# Nanobody substitutions against a clostridial DUF5659 domain-containing protein

The nanobody covered a surface of the target, a DUF5659 domain-containing protein from Clostridia, made up of the N-terminal segment, two strands with the loop between them, and a few helical side chains. Charged residues lay among hydrophobic ones throughout this site.

Target sequence: MKREPFYTKDLHFAAYLLLEGYQPEIKVPFQGAKKVMFLYPEADFSTLRDLRTRFEGDKNLTVNLFDYVRAMRELGDRINYIKRETLKKEAGQNDRNEATGQQPTI

Starting nanobody (VHH): QLQLVESGGGLVQAGGSLRLSCTASGSSFAMGWFRQGPGKEREFVASIFVYDGDTYYVDSVKGRFTISRDNAKNTLYLQMNSLKSEDTAVYYCAALTDDPPEGDQHWGKGTRVTVSS

A model of the two together, with the target as the first chain:
């Protein structure tokens, strides 16, 4: 990459970026975080910066409502998935640190 | 207010190595290094996400520079190997926080690296 990874915490902007053809890496920034980060390390930084400016300031910006709702649902599902996987990883680390009696599986 | 204090800069001959350090006074979710060479704009060098440890590098330093972090000491490192004259710059530590009143990005005052030929 030629610049720092572009990122946003704005779910609505991330959904707009899906419509523009940009796929995020979704990251949980810290343990217990309520919001995720959407990272775009392979995208052109200037292009995404300009899209953010337009998204935040262009009162005439339009999108297809059906496509946007689908983008929001896709991101919501992916966010829920990554949060569940992060919690499993944290729980597995806690179990590894404790001595436990193993019950056999029948 | 997050404080970032860099150290480890200096004069080194081309092909040499340096290790930069940055101690943070508080928590962040990402830290990184930027640099500003003579007459140039500040440019990205490397970053690390604190929670998952994922790292990102500008192409010009891949394979030569390694970013790492000691979580217990809240200290960020940049190992710089095979140094070139174009690596001459003031190196800035940066951190991203979820602290909007001061903005997301926090910066140290910088440490100077000079690579002589």
């Amino acid at each position: 990459m030629k610049r720092e990874p572009f990122y946003t915490k704005d779910l609505h902007f991330a959904a707009y970026l899906l419509l523009e053809g940009y796929q995020p890496e979704i990251k949980v920034p810290f343990q217990g975080a309520k919001k995720v980060m959407f990272l775009y390390p392979e995208a052109d930084f200037s292009t995404l910066r300009d899209l953010r400016t337009r998204f935040e300031g262009d009162k005439n910006l339009t999108v297809n409502l059906f496509d946007y709702v689908r983008a929001m649902r896709e991101l919501g599902d992916r966010i829920n998935y990554i949060k569940r996987e992060t919690l499993k990883k944290e729980a597995g680390q806690n179990d590894r640190n404790e001595a436990t009696g193993q019950q056999p599986t029948i | 207010q997050l404080q970032l204090v860099e150290s480890g800069g200096g004069l080194v001959q081309a092909g040499g190595s340096l290790r930069l350090s940055c101690t943070a006074s508080g928590s962040s979710f990402a830290m990184g290094w930027f640099r500003q060479g003579p007459g140039k704009e500040r440019e990205f060098v490397a970053s690390i996400f604190v929670y998952d440890g994922d790292t990102y590098y500008v192409d010009s330093v891949k394979g030569r520079f390694t970013i790492s972090r000691d979580n217990a000491k809240n200290t960020l490192y940049l190992q710089m190997n095979s140094l070139k004259s174009e690596d001459t710059a003031v190196y800035y530590c940066a951190a991203l926080t979820d602290d909007p009143p001061e903005g997301d990005q926090h910066w140290g005052k910088g440490t100077r690296v000079t690579v002589s030929s």

All structures and outcomes came from computational prediction, and none was confirmed by experiment. Each round compared a variant with the baseline, the best design up to that point. Residues are numbered sequentially along each chain, without an antibody numbering scheme.

## Round 1: Y51→R

The binder substitution Y51→R ranked far worse than the starting design. The tyrosine had rested against target V28, P29, F30, Q31 and T86 and hydrogen-bonded to E90, whereas the arginine variant could not be placed reliably. A flexible, charged chain was probably a poor substitute for a ring against this largely hydrophobic loop.

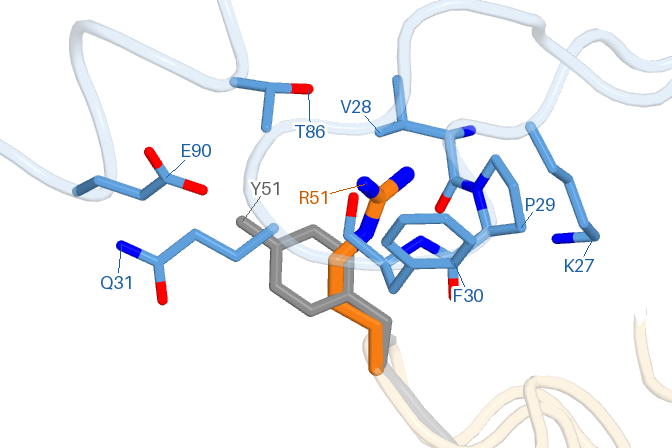
Y51→R overlaid on the earlier pose near target V28 to Q31, T86 and E90, with the old side chain gray, the new one orange and target residues blue. These views use one predicted model apiece and draw its polar contacts as dashes; a bond that most other predictions lack is treated as absent in the text.

## Round 2: D98→R

D98→R came out behind. Binder D98 had formed a salt bridge with target K9, and the variant's pose was uncertain. Reversing the charge plausibly turned attraction into repulsion.

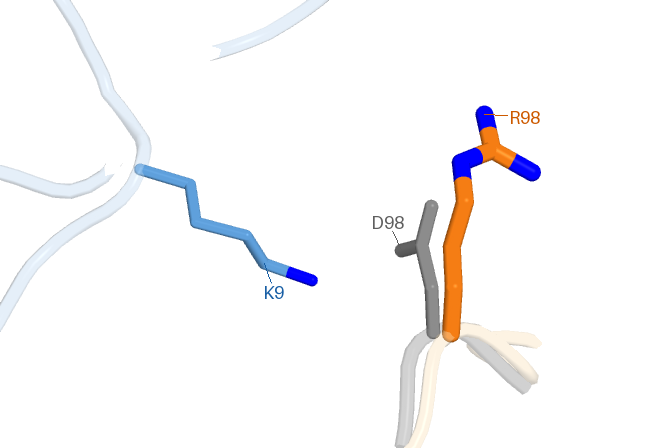
D98→R overlaid on the earlier pose beside target K9.

## Round 3: D104→E

With D104→E, the design fell far behind. The aspartate had hydrogen-bonded to target Y7, but no dependable arrangement emerged with glutamate. Since the charge was unchanged, the extra length may have misplaced the carboxylate.

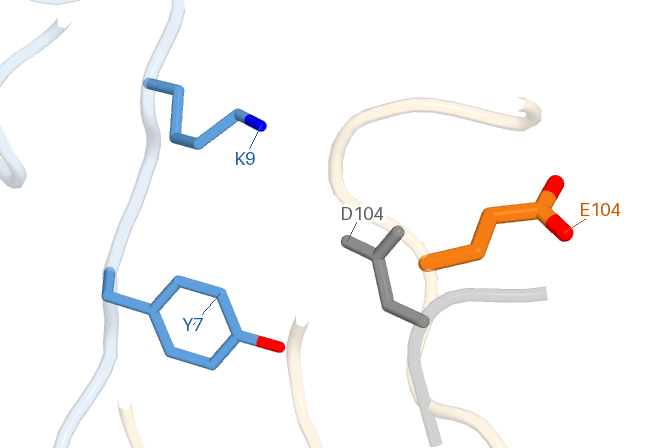
D104→E with target Y7 and K9.

## Round 4: Y51→K

Y51→K ranked far worse. The prediction did not settle on a pose. Lysine could in principle pair with target E90, but it lacks the flat face that tyrosine had presented to the V28 to Q31 loop.

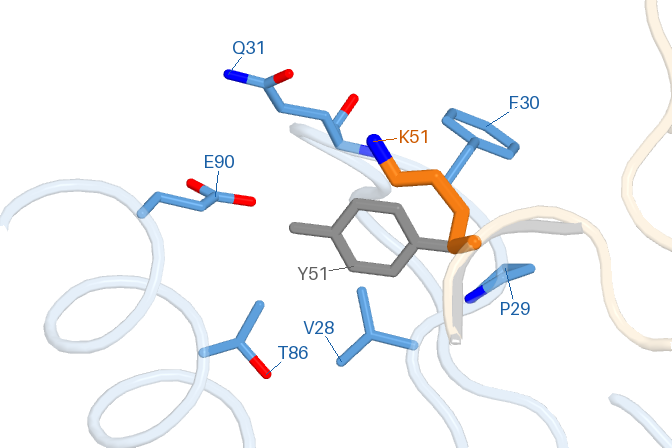
Y51→K overlaid on the earlier pose near target V28 to Q31, T86 and E90.

## Round 5: D52→L

The D52→L variant came out far behind. Leucine removed the carboxylate that had formed a salt bridge with target K27, and the binder's placement became unclear. Binder D54, which paired with the same lysine, apparently could not compensate.

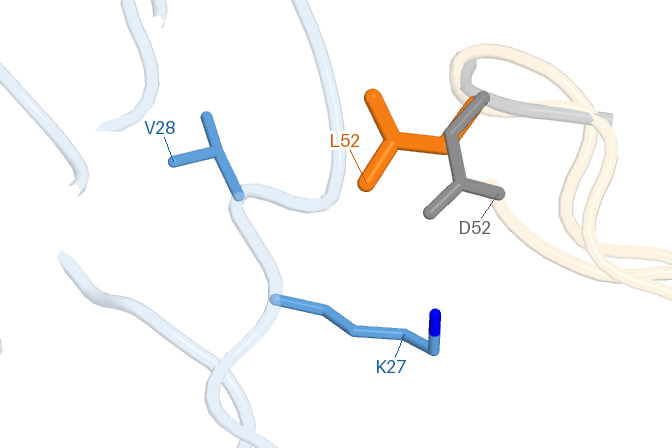
D52→L overlaid on the earlier pose beside target K27 and V28.

## Round 6: F29→V, Y51→I and T97→D

Together, F29→V, Y51→I and T97→D ranked worse. Binder V29 kept the contacts with target P29 and M37, and position 97 had no consistent partner before or after. I51 still touched target V28 and F30 but lost P29, Q31, T86 and the hydrogen bond to E90, while binder D98 gained contact with F30. The losses at position 51 were a plausible cause, although this round did not isolate them.

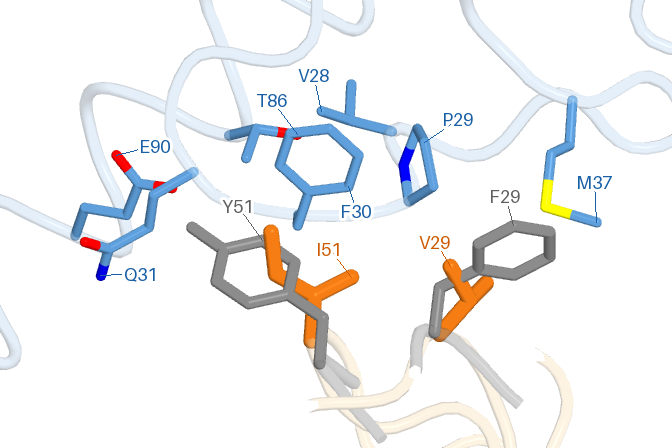
Y51→I and F29→V with target V28 to Q31, M37, T86 and E90.

## Round 7: Y51→H

Y51→H left the design far behind the baseline, which was still the starting sequence. No trustworthy pose was obtained. Although aromatic, histidine may have been too small and polar to cover the target loop and also reach E90.

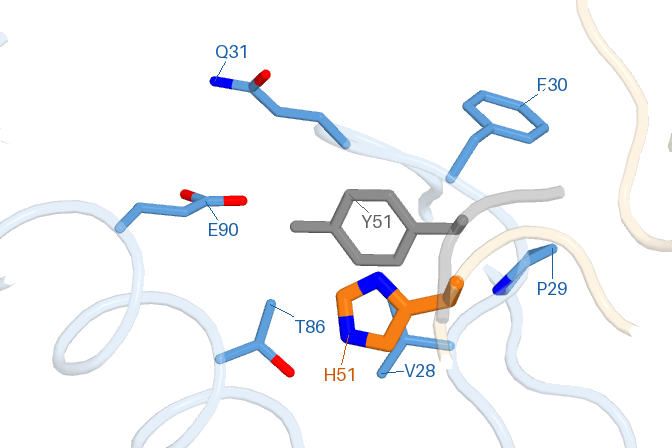
Y51→H with target V28 to Q31, T86 and E90.

## Round 8: D104→F

D104→F ranked better and became the baseline. Position 104 exchanged its hydrogen bond to target Y7 for packing against target E4. The backbones of binder G103 and P101 gained hydrogen bonds to target Y7 and R52, respectively, and binder F29 reached target F30. The ring may have lain along the nonpolar part of E4 and helped reseat the surrounding binder loop.

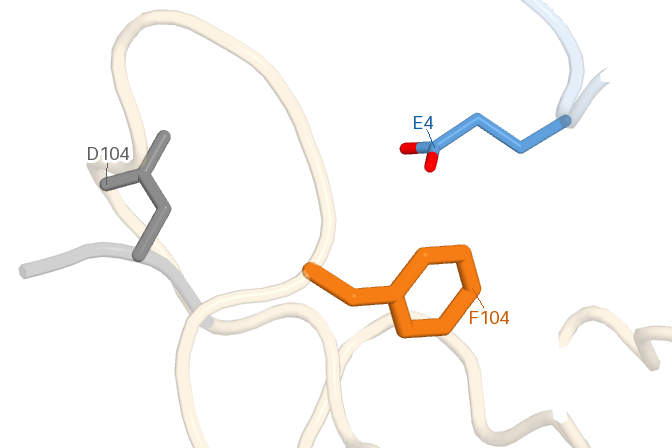
D104→F beside target E4, with the old binder overlaid on the new pose.

## Round 9: Y56→L

Y56→L came out behind this new baseline. The tyrosine had contacted target M1, P5, K27, L39 and P41 and hydrogen-bonded to E25 and K27; leucine retained only P5 and P41. Hydrogen bonds from binder D59 to the target M1 backbone and from binder G103 to target Y7 also disappeared. Leucine seemed to fill only part of the tyrosine's hydrophobic role and none of its polar one.

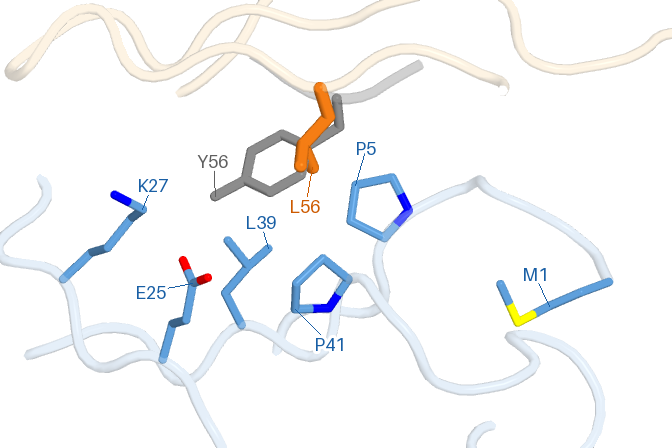
Y56→L with target M1, P5, E25, K27, L39 and P41.

## Round 10: Y51→D

A far worse ranking followed Y51→D. The variant could not be positioned with confidence. Aspartate offers little surface to the target loop that tyrosine had covered, and it may have been repelled by target E90.

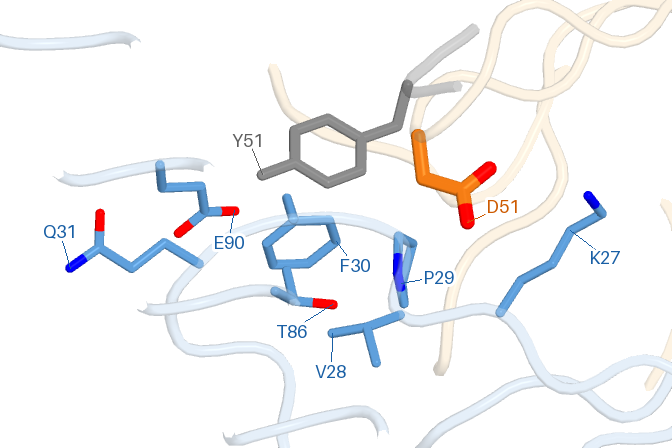
Y51→D with target K27 to Q31, T86 and E90.

## Round 11: F104→H

F104→H ranked far worse. Whereas phenylalanine had leaned on target E4, histidine made no persistent contact, and the hydrogen bonds from binder D59 to target M1 and from binder P101 to target R52 were lost. A smaller, more polar ring appeared insufficient here.

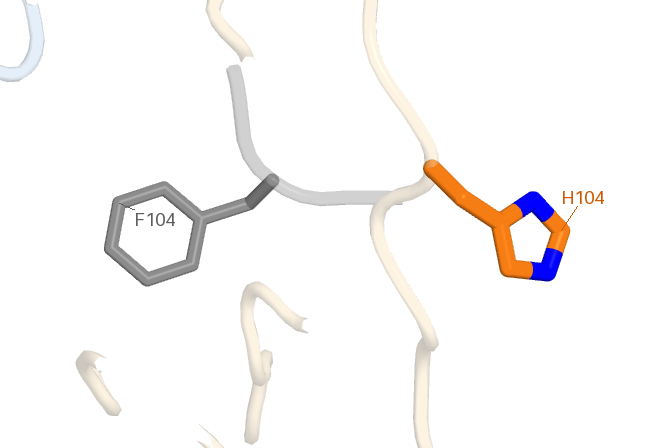
F104→H, with the old binder overlaid on the new pose and no target residue near enough to be drawn.

## Round 12: P100→S, P101→D and F104→Y

The combination of P100→S, P101→D and F104→Y came out ahead, and all three were carried forward. Binder S100 replaced the proline's packing against target Y7 with a backbone hydrogen bond to it. Position 101 traded its backbone hydrogen bond to target R52 for a salt bridge with K9, and Y104 stayed against target E4. Either the added charge pair or a freer backbone could have helped, but no single substitution could be credited.

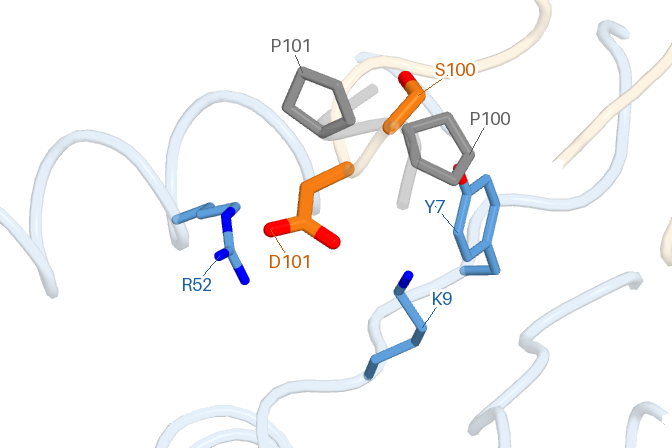
P100→S and P101→D with target Y7, K9 and R52.

## Round 13: Y56→E

Y56→E fell far behind in the prediction. Glutamate only grazed target P5 and P41, giving up the tyrosine's packing against K27 and L39 and its hydrogen bonds to E25 and K27. A carboxylate was probably ill suited to a partly hydrophobic patch bordered by E25.

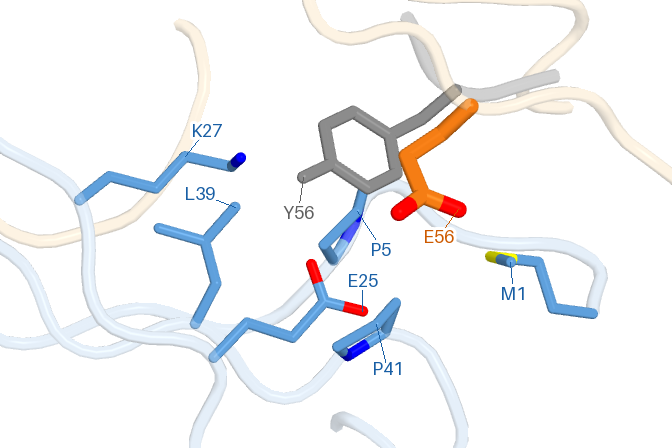
Y56→E with target M1, P5, E25, K27, L39 and P41.

## Round 14: Y56→A

The Y56→A variant ranked far worse. Its position on the target was poorly defined, presumably because a methyl group could not span the surface from P5 and P41 to E25 and K27 as tyrosine had.

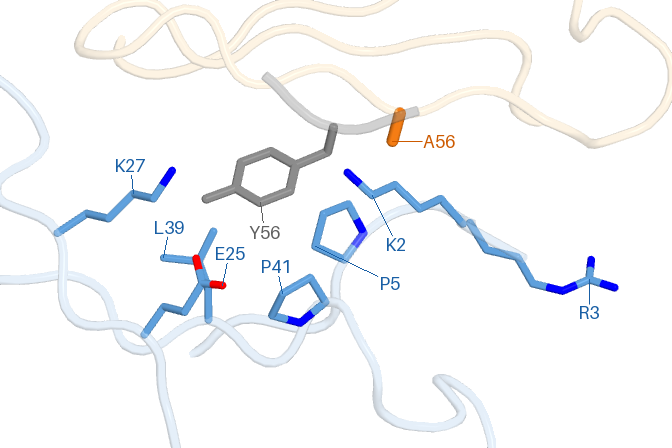
Y56→A with target residues including P5, E25, K27, L39 and P41.

## Round 15: Y51→D

Repeated on the round 12 baseline, Y51→D again came out far behind. This time the contacts could be read: of the tyrosine's partners, aspartate kept only target V28. Binder Y56 also lost target K27 and binder F44 lost target P5, although binder L96 gained target M37. The disturbance thus seemed to spread well beyond position 51.

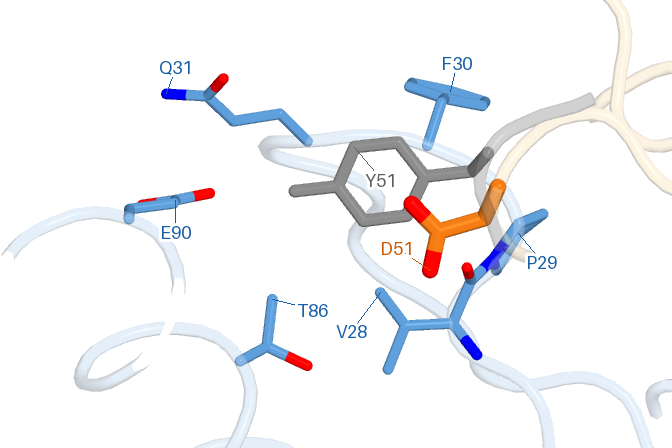
Y51→D with target V28 to Q31, T86 and E90.

## Round 16: F29→V

On its own, F29→V ranked better and was kept. Phenylalanine had touched target P29 and F30, whereas valine sat against P29 and M37. Binder D98 gained contact with target F30 and recovered its salt bridge with K9, perhaps because the smaller side chain made room. This suggested that valine had not caused the setback in round 6, although the baselines differed.

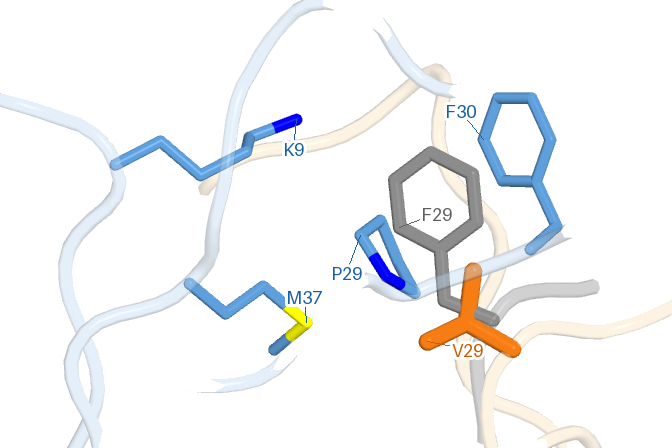
F29→V with target K9, P29, F30 and M37.

## Round 17: L96→Y, D98→E and D101→P

Combining L96→Y, D98→E and D101→P put the design far behind. Binder Y96 kept target Y7 and added M37. E98 retained the backbone hydrogen bond to target K9 and the contact with F30 but lost the salt bridge, and P101 had no stable contact where aspartate had also paired with K9.

Elsewhere, binder F49 shifted from target L39 to Y7, V28 and P29, binder Y56 stopped packing against K27, and binder S100 lost its hydrogen bond to Y7. Losing the charge pairs at K9 may have outweighed the new packing, but the substitutions were not tested separately.

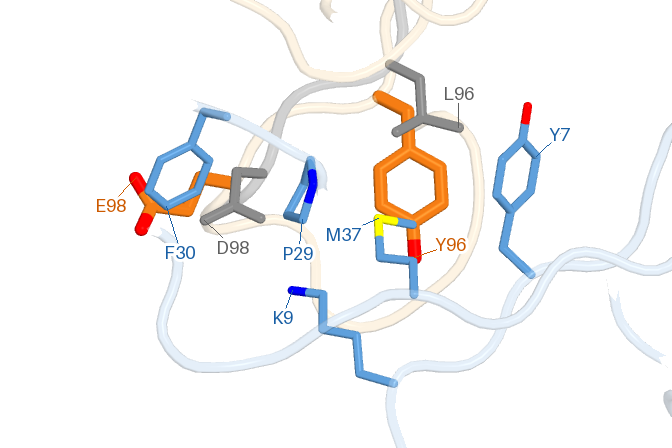
D98→E and L96→Y with target Y7, K9, P29, F30 and M37.

## The design with F29→V, P100→S, P101→D and D104→Y

The round 16 variant was the best overall. It ranked far better than the start, and its interface was predicted with confidence.

Final nanobody: QLQLVESGGGLVQAGGSLRLSCTASGSSVAMGWFRQGPGKEREFVASIFVYDGDTYYVDSVKGRFTISRDNAKNTLYLQMNSLKSEDTAVYYCAALTDDSDEGYQHWGKGTRVTVSS

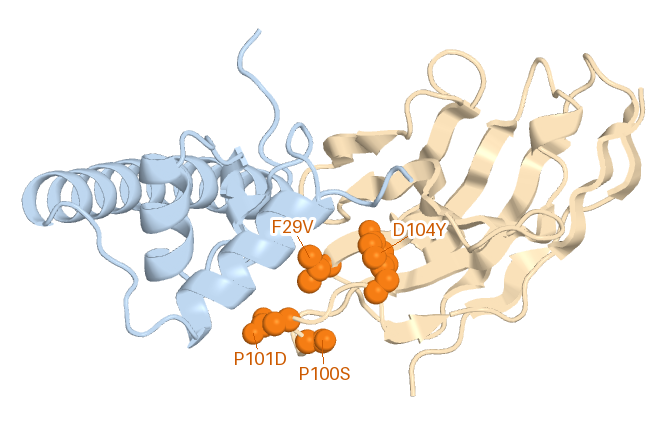
The whole final complex, with the target pale blue, the binder pale orange and the side chains from F29→V, P100→S, P101→D and D104→Y as orange spheres.

## What the predictions favored

The predictions favored tyrosines at binder positions 51 and 56, each combining broad packing with hydrogen bonding. Y51 covered the target's V28 to Q31 loop and reached E90, while Y56 lay against P5, L39 and P41 and bonded to E25 and K27. Aspartates were preferred opposite the target's lysines, with binder D52 and D54 at K27 and binder D98 and D101 at K9. Single substitutions supported this for D52 and D98 only.

Binder position 104 did best with phenylalanine or tyrosine against target E4, and position 29 with a compact valine against target P29 and M37. The backbones of binder S100 and G103 engaged target Y7. Binder F34, F44 and F49 supplied further packing but were never varied.

The changes to avoid, on these predictions, were charged or smaller residues at positions 51 and 56, loss of the acids facing target K9 and K27, and glutamate or histidine at position 104.